The target is an sce7726 family protein from Lactobacillaceae: MNKLDDKDIRAVLRKMVSAYKNARVFDEYTTYSGKSRADLVAINGHVNAFEIKSDYDSLNRLENQVREYDLNFERNCIVAGEKYIEEVSKIVPDHWGIIMARRNRENKVSLNYKRVAKLNPNLDFVSFTGLLESSKLRKIILDNNFYAKAGLNRDAVNGMFKYDLIAYLDSKLSRYQKSTLKGVIRAKLKEE

The starting binder is a nanobody, numbered sequentially along its chain: EVQLVESGGGLVQPGGSLTLSCAASGFSISTYHMAWYRQAPGKKRELVAGVNKDGRGYYMDSVKGRFTISRDNAKNSVYLQMNSLRAEDTAVYYCAAFLDRDTPPLYWGQGTLVTVSS

Every structure and binding outcome here is predicted by computation rather than measured.

## Mutant 1

Q: Binder Tyr58 in CDR2 rests against target Met160 and Phe161 and hydrogen-bonds to Asp164. Binder Phe98 in CDR3 contacts target Phe161 and Tyr163. Do p.Tyr58Thr and p.Phe98Asp together weaken or strengthen binding?

A: They weaken predicted binding, and no reliable pose emerges. Losing two contacting rings and placing a charge beside the target's aromatics could both contribute.

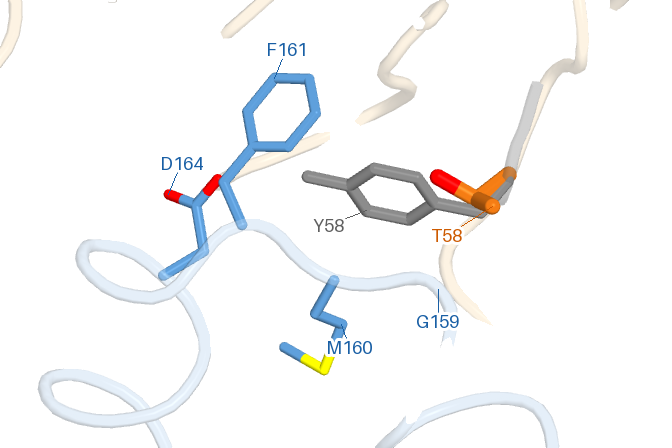
The p.Tyr58Thr substitution is overlaid on the parent pose, with the old side chain gray, the new one orange, and target Gly159, Met160, Phe161 and Asp164 blue. Dashes in these pictures mark polar contacts in a single prediction; the text counts only contacts that most of the models share.

## Mutant 2

Q: Binder Thr103 in CDR3 only grazes target Tyr163. If the binder carried p.Thr103Val, would binding get stronger?

A: No, it is predicted to weaken instead, and the binder's placement becomes uncertain. Valine swaps a hydroxyl for a methyl group, but so faint a contact does not explain the loss.

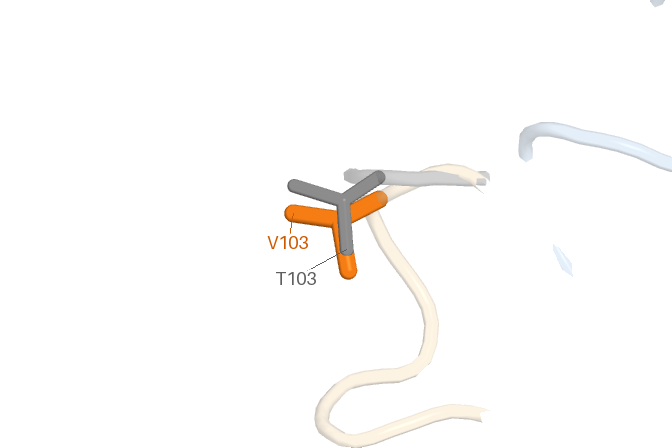
The p.Thr103Val site is shown, with no target residue near enough to draw.

## Mutant 3

Q: Binder Tyr58 contacts target Met160, Phe161 and Asp164, while binder Thr103 brushes target Tyr163. Suppose p.Tyr58Gln and p.Thr103Gly were introduced. What would happen?

A: Predicted binding improves greatly, and this becomes the parent sequence. Gln58 holds no lasting contact, and Gly103 skims target Tyr32. Binder Lys44 in the framework gains a salt bridge to target Asp170, though it also nears positively charged Lys178. Glycine may let CDR3 settle more comfortably, but neither substitution is tested alone.

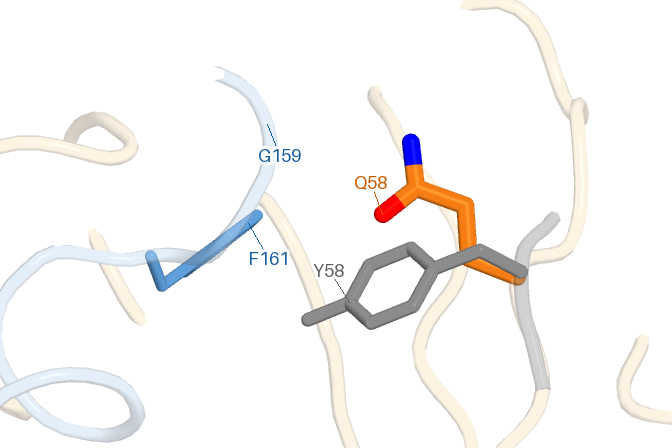
The p.Tyr58Gln site appears beside target Gly159 and Phe161, with the earlier binder overlaid on the new pose.

## Mutant 4

Q: In CDR3, binder Arg101 hydrogen-bonds to the target backbone at Asn158, Gly159, Met160 and Lys162, lies against Phe161 and sits near like-charged Arg138. Binder Pro105 rests on target Tyr163. Are p.Arg101Asn and p.Pro105Tyr likely to make the binder stickier?

A: No, it is predicted to be far less sticky, with no dependable pose. Asparagine is probably too short to reproduce arginine's bonds, and replacing proline may loosen the loop.

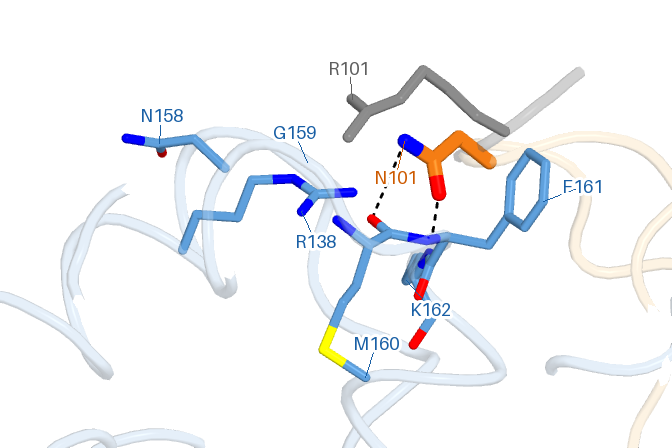
The p.Arg101Asn site is shown with target Arg138 and Asn158 through Lys162.

## Mutant 5

Q: Neither Gln58 in the binder's CDR2 nor Leu99 in its CDR3 consistently touches the target. Do p.Gln58Arg and p.Leu99Lys weaken or strengthen binding?

A: They strengthen predicted binding, and both enter the parent sequence. Arg58 lies against target Phe161 and forms a salt bridge with Asp164, while Lys99 finds no regular partner. The new charge pair is the likelier explanation, although the two effects are not separated.

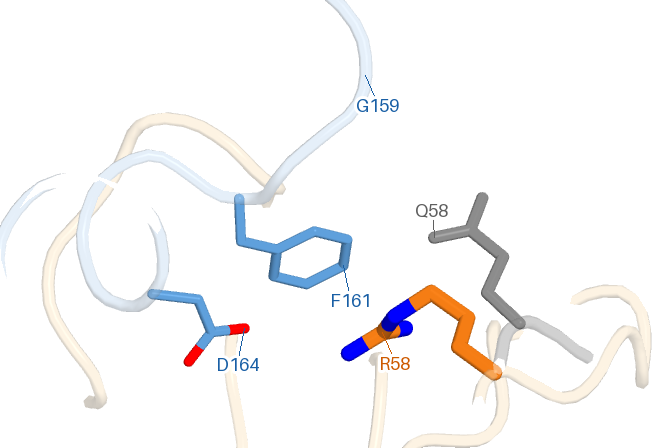
The p.Gln58Arg site is shown with target Gly159, Phe161 and Asp164.

## Mutant 6

Q: Binder Phe98 contacts target Phe161 and Tyr163, and binder Arg101 bonds to the target backbone around Met160. If the binder carried p.Phe98Trp and p.Arg101Phe, would binding get stronger?

A: No, computed binding weakens. Trp98 keeps both aromatic partners, but Phe101 retains only target Phe161. The pose shifts, and binder Lys44 loses its salt bridge. Ring packing probably cannot repay the missing hydrogen bonds.

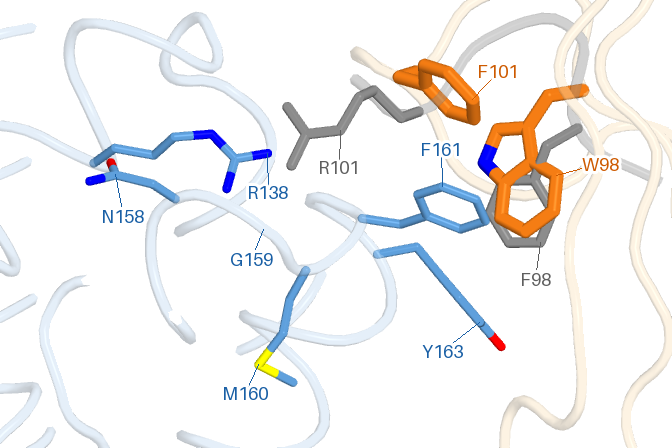
The p.Arg101Phe and p.Phe98Trp sites appear with target Arg138, Asn158 through Phe161, and Tyr163.

## Mutant 7

Q: Binder Arg101 bonds along the target backbone, and binder Pro105 meets target Tyr163. Suppose p.Arg101Leu and p.Pro105Ser were introduced. What would happen?

A: Binding is expected to weaken sharply, and the complex cannot be modelled with confidence. Leucine's side chain cannot donate hydrogen bonds, and serine lacks proline's rigid ring, so either change could be responsible.

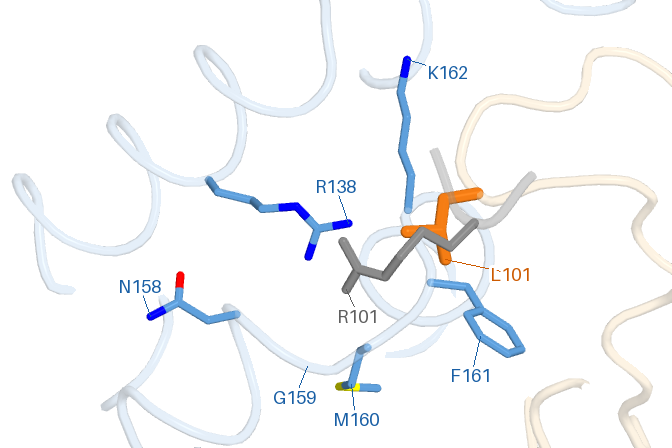
The p.Arg101Leu site is shown with target Arg138 and Asn158 through Lys162.

## Mutant 8

Q: Binder Arg58 pairs with target Asp164, binder Arg101 bonds to the target backbone, and both touch target Phe161. Are p.Arg58Phe and p.Arg101Ser likely to make the binder stickier?

A: No, the prediction is a far less sticky binder. In a shifted pose, Phe58 meets target Ala156, Gly159 and Met160, while Ser101 hardly reaches target Lys162. The new packing seems a poor exchange for both arginines' polar interactions.

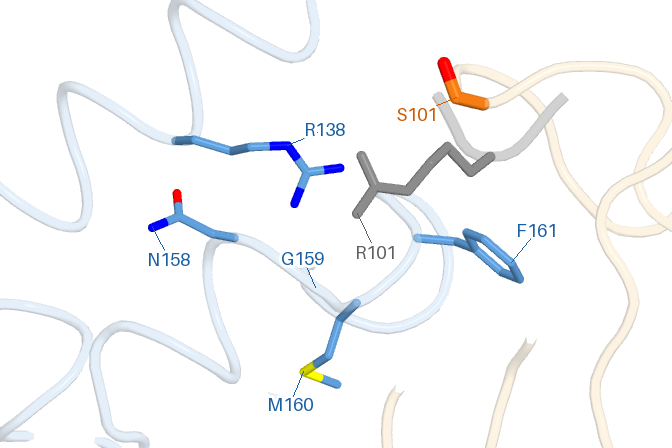
The p.Arg101Ser site appears with target Arg138 and Asn158 through Phe161.

## Mutant 9

Q: Binder His33 in CDR1 leans on target Phe161, and binder Phe98 touches target Phe161 and Tyr163. Do p.His33Leu and p.Phe98Tyr weaken or strengthen binding?

A: They weaken it in the prediction. Both new side chains keep the same partners, so the contacts leave the decline unexplained.

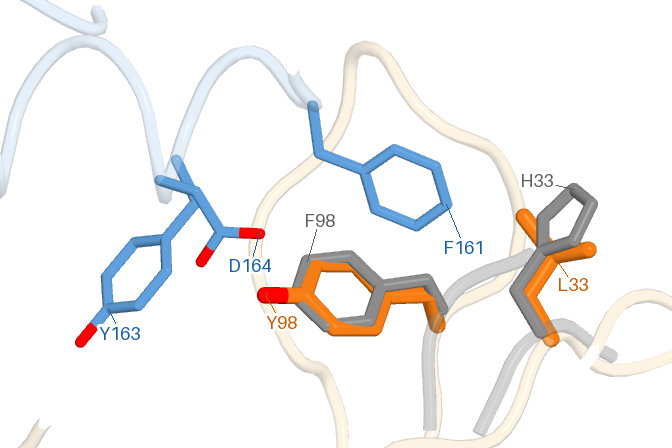
The p.Phe98Tyr and p.His33Leu sites are shown with target Phe161, Tyr163 and Asp164.

## Mutant 10

Q: Binder Arg58 engages target Phe161 and Asp164, while binder Arg101 holds the nearby target backbone. If the binder carried p.Arg58Trp and p.Arg101Ser, would binding get stronger?

A: No, modelled binding becomes much weaker. Trp58 lies against target Gly159 and Met160 and bonds to the Gly159 backbone, but Ser101 only brushes target Ser134 and Lys162. These contacts apparently cannot replace the arginines' salt bridge and hydrogen bonds.

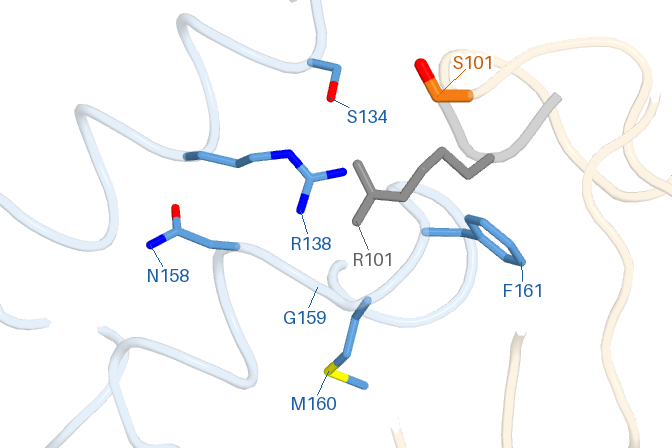
The p.Arg101Ser site appears with target Ser134, Arg138 and Asn158 through Phe161.

## Mutant 11

Q: Binder Phe98 sits against target Phe161 and Tyr163. Suppose p.Phe98His were introduced. What would happen?

A: Predicted binding improves, and His98 joins the parent sequence. It keeps both aromatic contacts. Binder Pro104 gains packing on target Tyr163, and binder Asp102 gains a backbone hydrogen bond to target Tyr32 while losing its packing on Ser134 and its salt bridge with Arg138. The smaller, more polar ring may allow CDR3 to seat better.

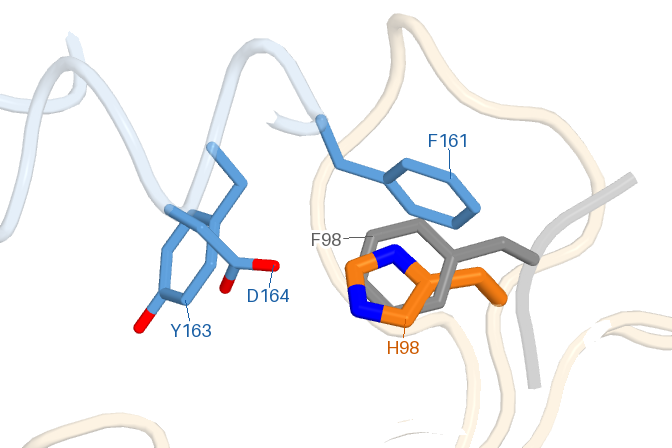
The p.Phe98His site is shown with target Phe161, Tyr163 and Asp164.

## Mutant 12

Q: Binder His98 contacts target Phe161 and Tyr163, and binder Gly103 skims target Tyr32 and Tyr163. Are p.His98Asp and p.Gly103Trp likely to make the binder stickier?

A: No, it is expected to be much less sticky, and no trustworthy pose is found. Aspartate removes a ring and may repel target Asp164, while tryptophan may crowd the loop.

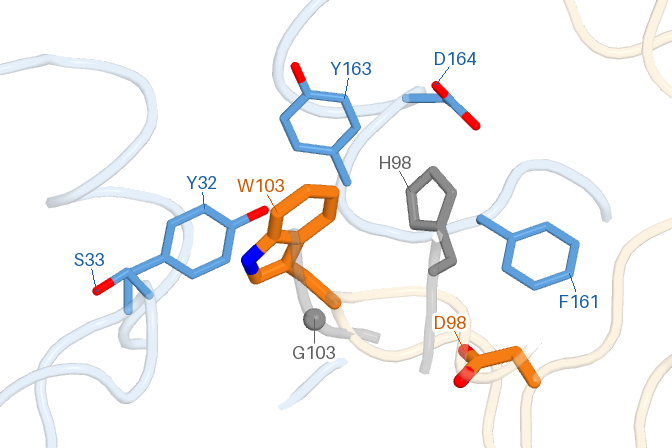
The p.Gly103Trp and p.His98Asp sites appear with target Tyr32, Ser33, Phe161, Tyr163 and Asp164.

## Mutant 13

Q: Binder His33 and Arg101 both touch target Phe161, and Arg101 bonds to the target backbone at Asn158, Met160 and Lys162. Do p.His33Leu and p.Arg101Trp weaken or strengthen binding?

A: They greatly weaken predicted binding. Leu33 has no persistent contact, Trp101 keeps only target Phe161, and binder Lys44 loses its salt bridge. Losing arginine's backbone bonds plausibly contributes again.

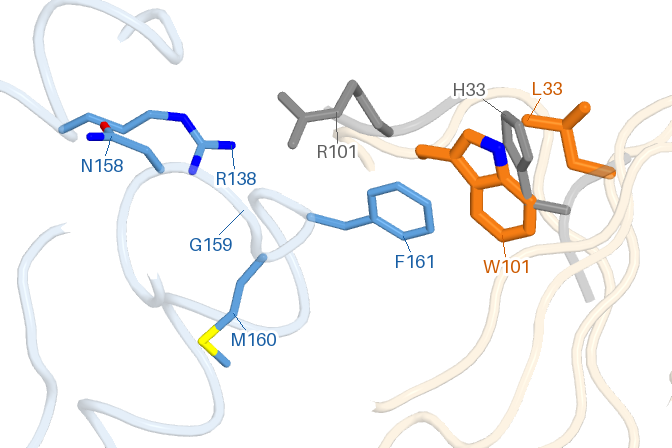
The p.Arg101Trp and p.His33Leu sites are shown with target Arg138 and Asn158 through Phe161.

## Mutant 14

Q: Binder Arg101 bonds to the target backbone, and binder Pro104 nestles against target Tyr32, Ser33 and Tyr163. If the binder carried p.Arg101Tyr and p.Pro104Trp, would binding get stronger?

A: No, computed binding falls steeply. Trp104 keeps proline's partners. Tyr101 retains target Phe161 and the backbone-to-backbone bond with Lys162, but loses the bonds to Asn158 and Met160. Those may require arginine's reach, though removing proline could also matter.

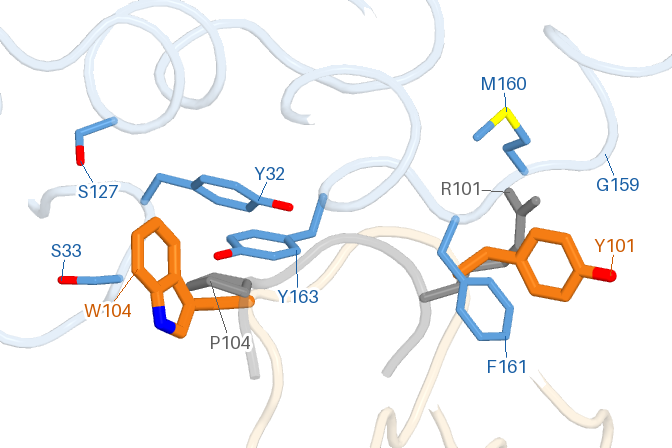
The p.Arg101Tyr and p.Pro104Trp sites appear with target residues including Tyr32, Ser33, Met160, Phe161 and Tyr163.

## Mutant 15

Q: Binder Asp102 hydrogen-bonds to target Ser134 and, through its backbone, to Tyr32. Binder Pro105 rests on target Tyr163. Suppose p.Asp102Thr and p.Pro105Ser were introduced. What would happen?

A: Binding is predicted to weaken greatly, leaving the pose uncertain. The pair may disturb both the polar contacts and the shape of CDR3.

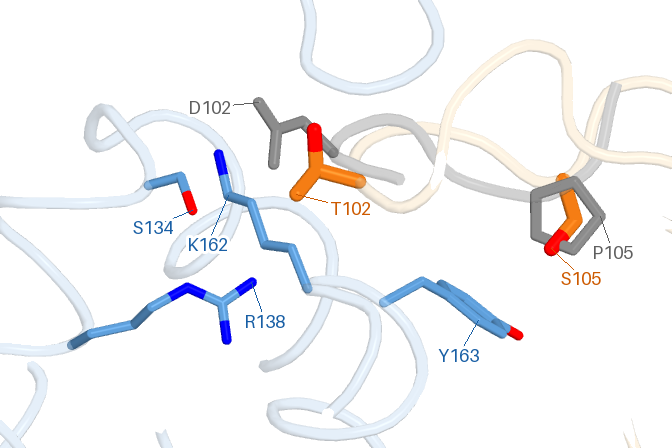
The p.Asp102Thr and p.Pro105Ser substitutions are overlaid on the parent pose beside target Ser134, Arg138, Lys162 and Tyr163.

## Mutant 16

Q: Binder Arg58 pairs with target Asp164, binder His98 touches target Tyr163, and both meet target Phe161. Are p.Arg58Leu and p.His98Tyr likely to make the binder stickier?

A: No, it is modelled as far less sticky. Leu58 contacts target Met160 instead, while Tyr98 keeps both aromatic partners and hydrogen-bonds to target Asp164. That bond probably cannot offset losing the salt bridge and binder Asp102's bond to target Tyr32.

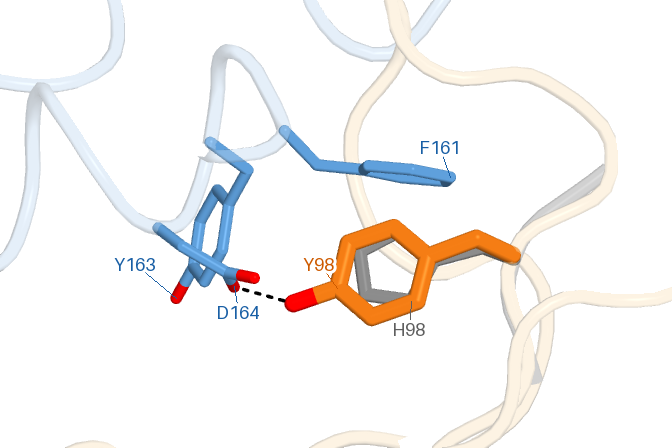
The p.His98Tyr site is shown with target Phe161, Tyr163 and Asp164.

## Mutant 17

Q: Binder Arg58 engages target Phe161 and Asp164, and binder Gly103 lightly touches target Tyr32 and Tyr163. Do p.Arg58Leu and p.Gly103Thr weaken or strengthen binding?

A: They sharply weaken predicted binding. Leu58 merely grazes target Met160, and Thr103 brushes target Tyr163. Binder Asp102 trades its bond to target Tyr32 for packing on Ser134 and a salt bridge with Arg138. Losing Arg58's charge pair and glycine's flexibility may both count.

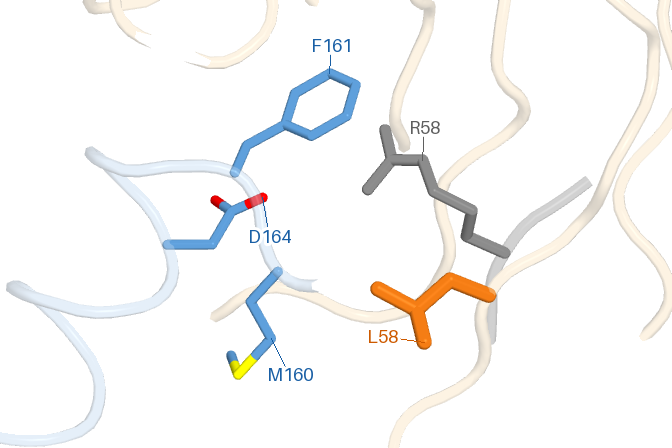
The p.Arg58Leu site appears with target Met160, Phe161 and Asp164.

## Mutant 18

Q: Binder Asn52 in CDR2 and Asp100 in CDR3 make only glancing contact with target Phe161. If the binder carried p.Asn52Ser and p.Asp100Tyr, would binding get stronger?

A: No, it is expected to weaken. Neither new residue keeps a contact, binder Asp102 loses its bond to target Tyr32 while regaining its Arg138 salt bridge, and binder Pro104 slips off target Tyr163. The effect may be indirect, through loop shape.

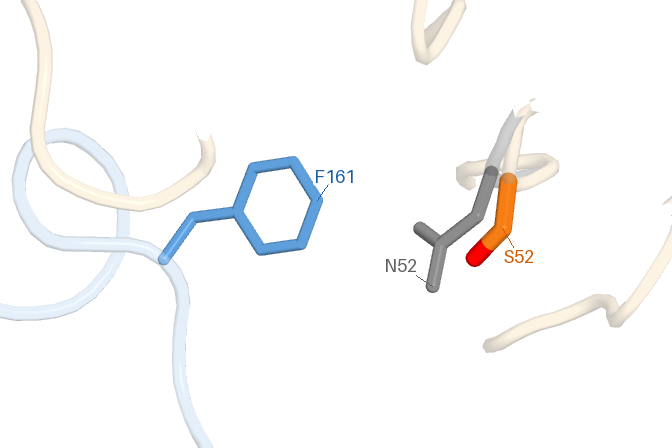
The p.Asn52Ser site is shown with target Phe161.

## What the predictions favor

The best design is mutant 11, which carries p.Tyr58Arg, p.Phe98His, p.Leu99Lys and p.Thr103Gly relative to the start and is predicted to bind far better.

Its sequence is: EVQLVESGGGLVQPGGSLTLSCAASGFSISTYHMAWYRQAPGKKRELVAGVNKDGRGRYMDSVKGRFTISRDNAKNSVYLQMNSLRAEDTAVYYCAAHKDRDGPPLYWGQGTLVTVSS

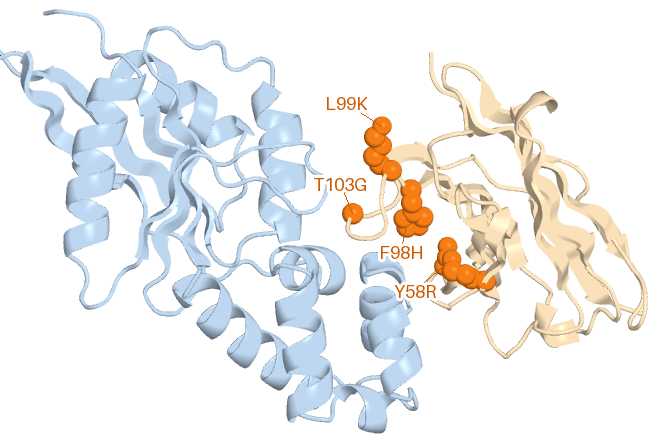
The final complex shows the target in pale blue and the binder in pale orange, with side chains that differ from the start as orange spheres.

The predictions favor a binder that surrounds target Phe161 and Tyr163. Binder His33, Arg58, His98 and Arg101 cover the first ring, while Tyr37, His98, Pro104, Pro105 and Trp108 cover the second. A compact ring suits binder position 98, where histidine beats phenylalanine directly. Mutants with tyrosine, tryptophan or aspartate there fare worse, though each carries a second substitution.

Around those rings, the predictions favor polar partners. Binder Arg58 pairs with target Asp164, which binder Tyr37 and Leu47 also contact, and binder Lys44 pairs with target Asp170. Binder Arg101 supplies a long hydrogen-bond donor for the target backbone, and every mutant replacing it fares worse, despite the like charge of target Arg138 nearby. Binder Asp102 bonds to target Tyr32 and Ser134, and glycine appears to suit neighboring binder position 103.

The predictions argue against trading either arginine for a hydrophobic or short side chain, adding bulk at position 103, or replacing the CDR3 prolines. Most of this evidence comes from paired substitutions, so each position's share remains an inference.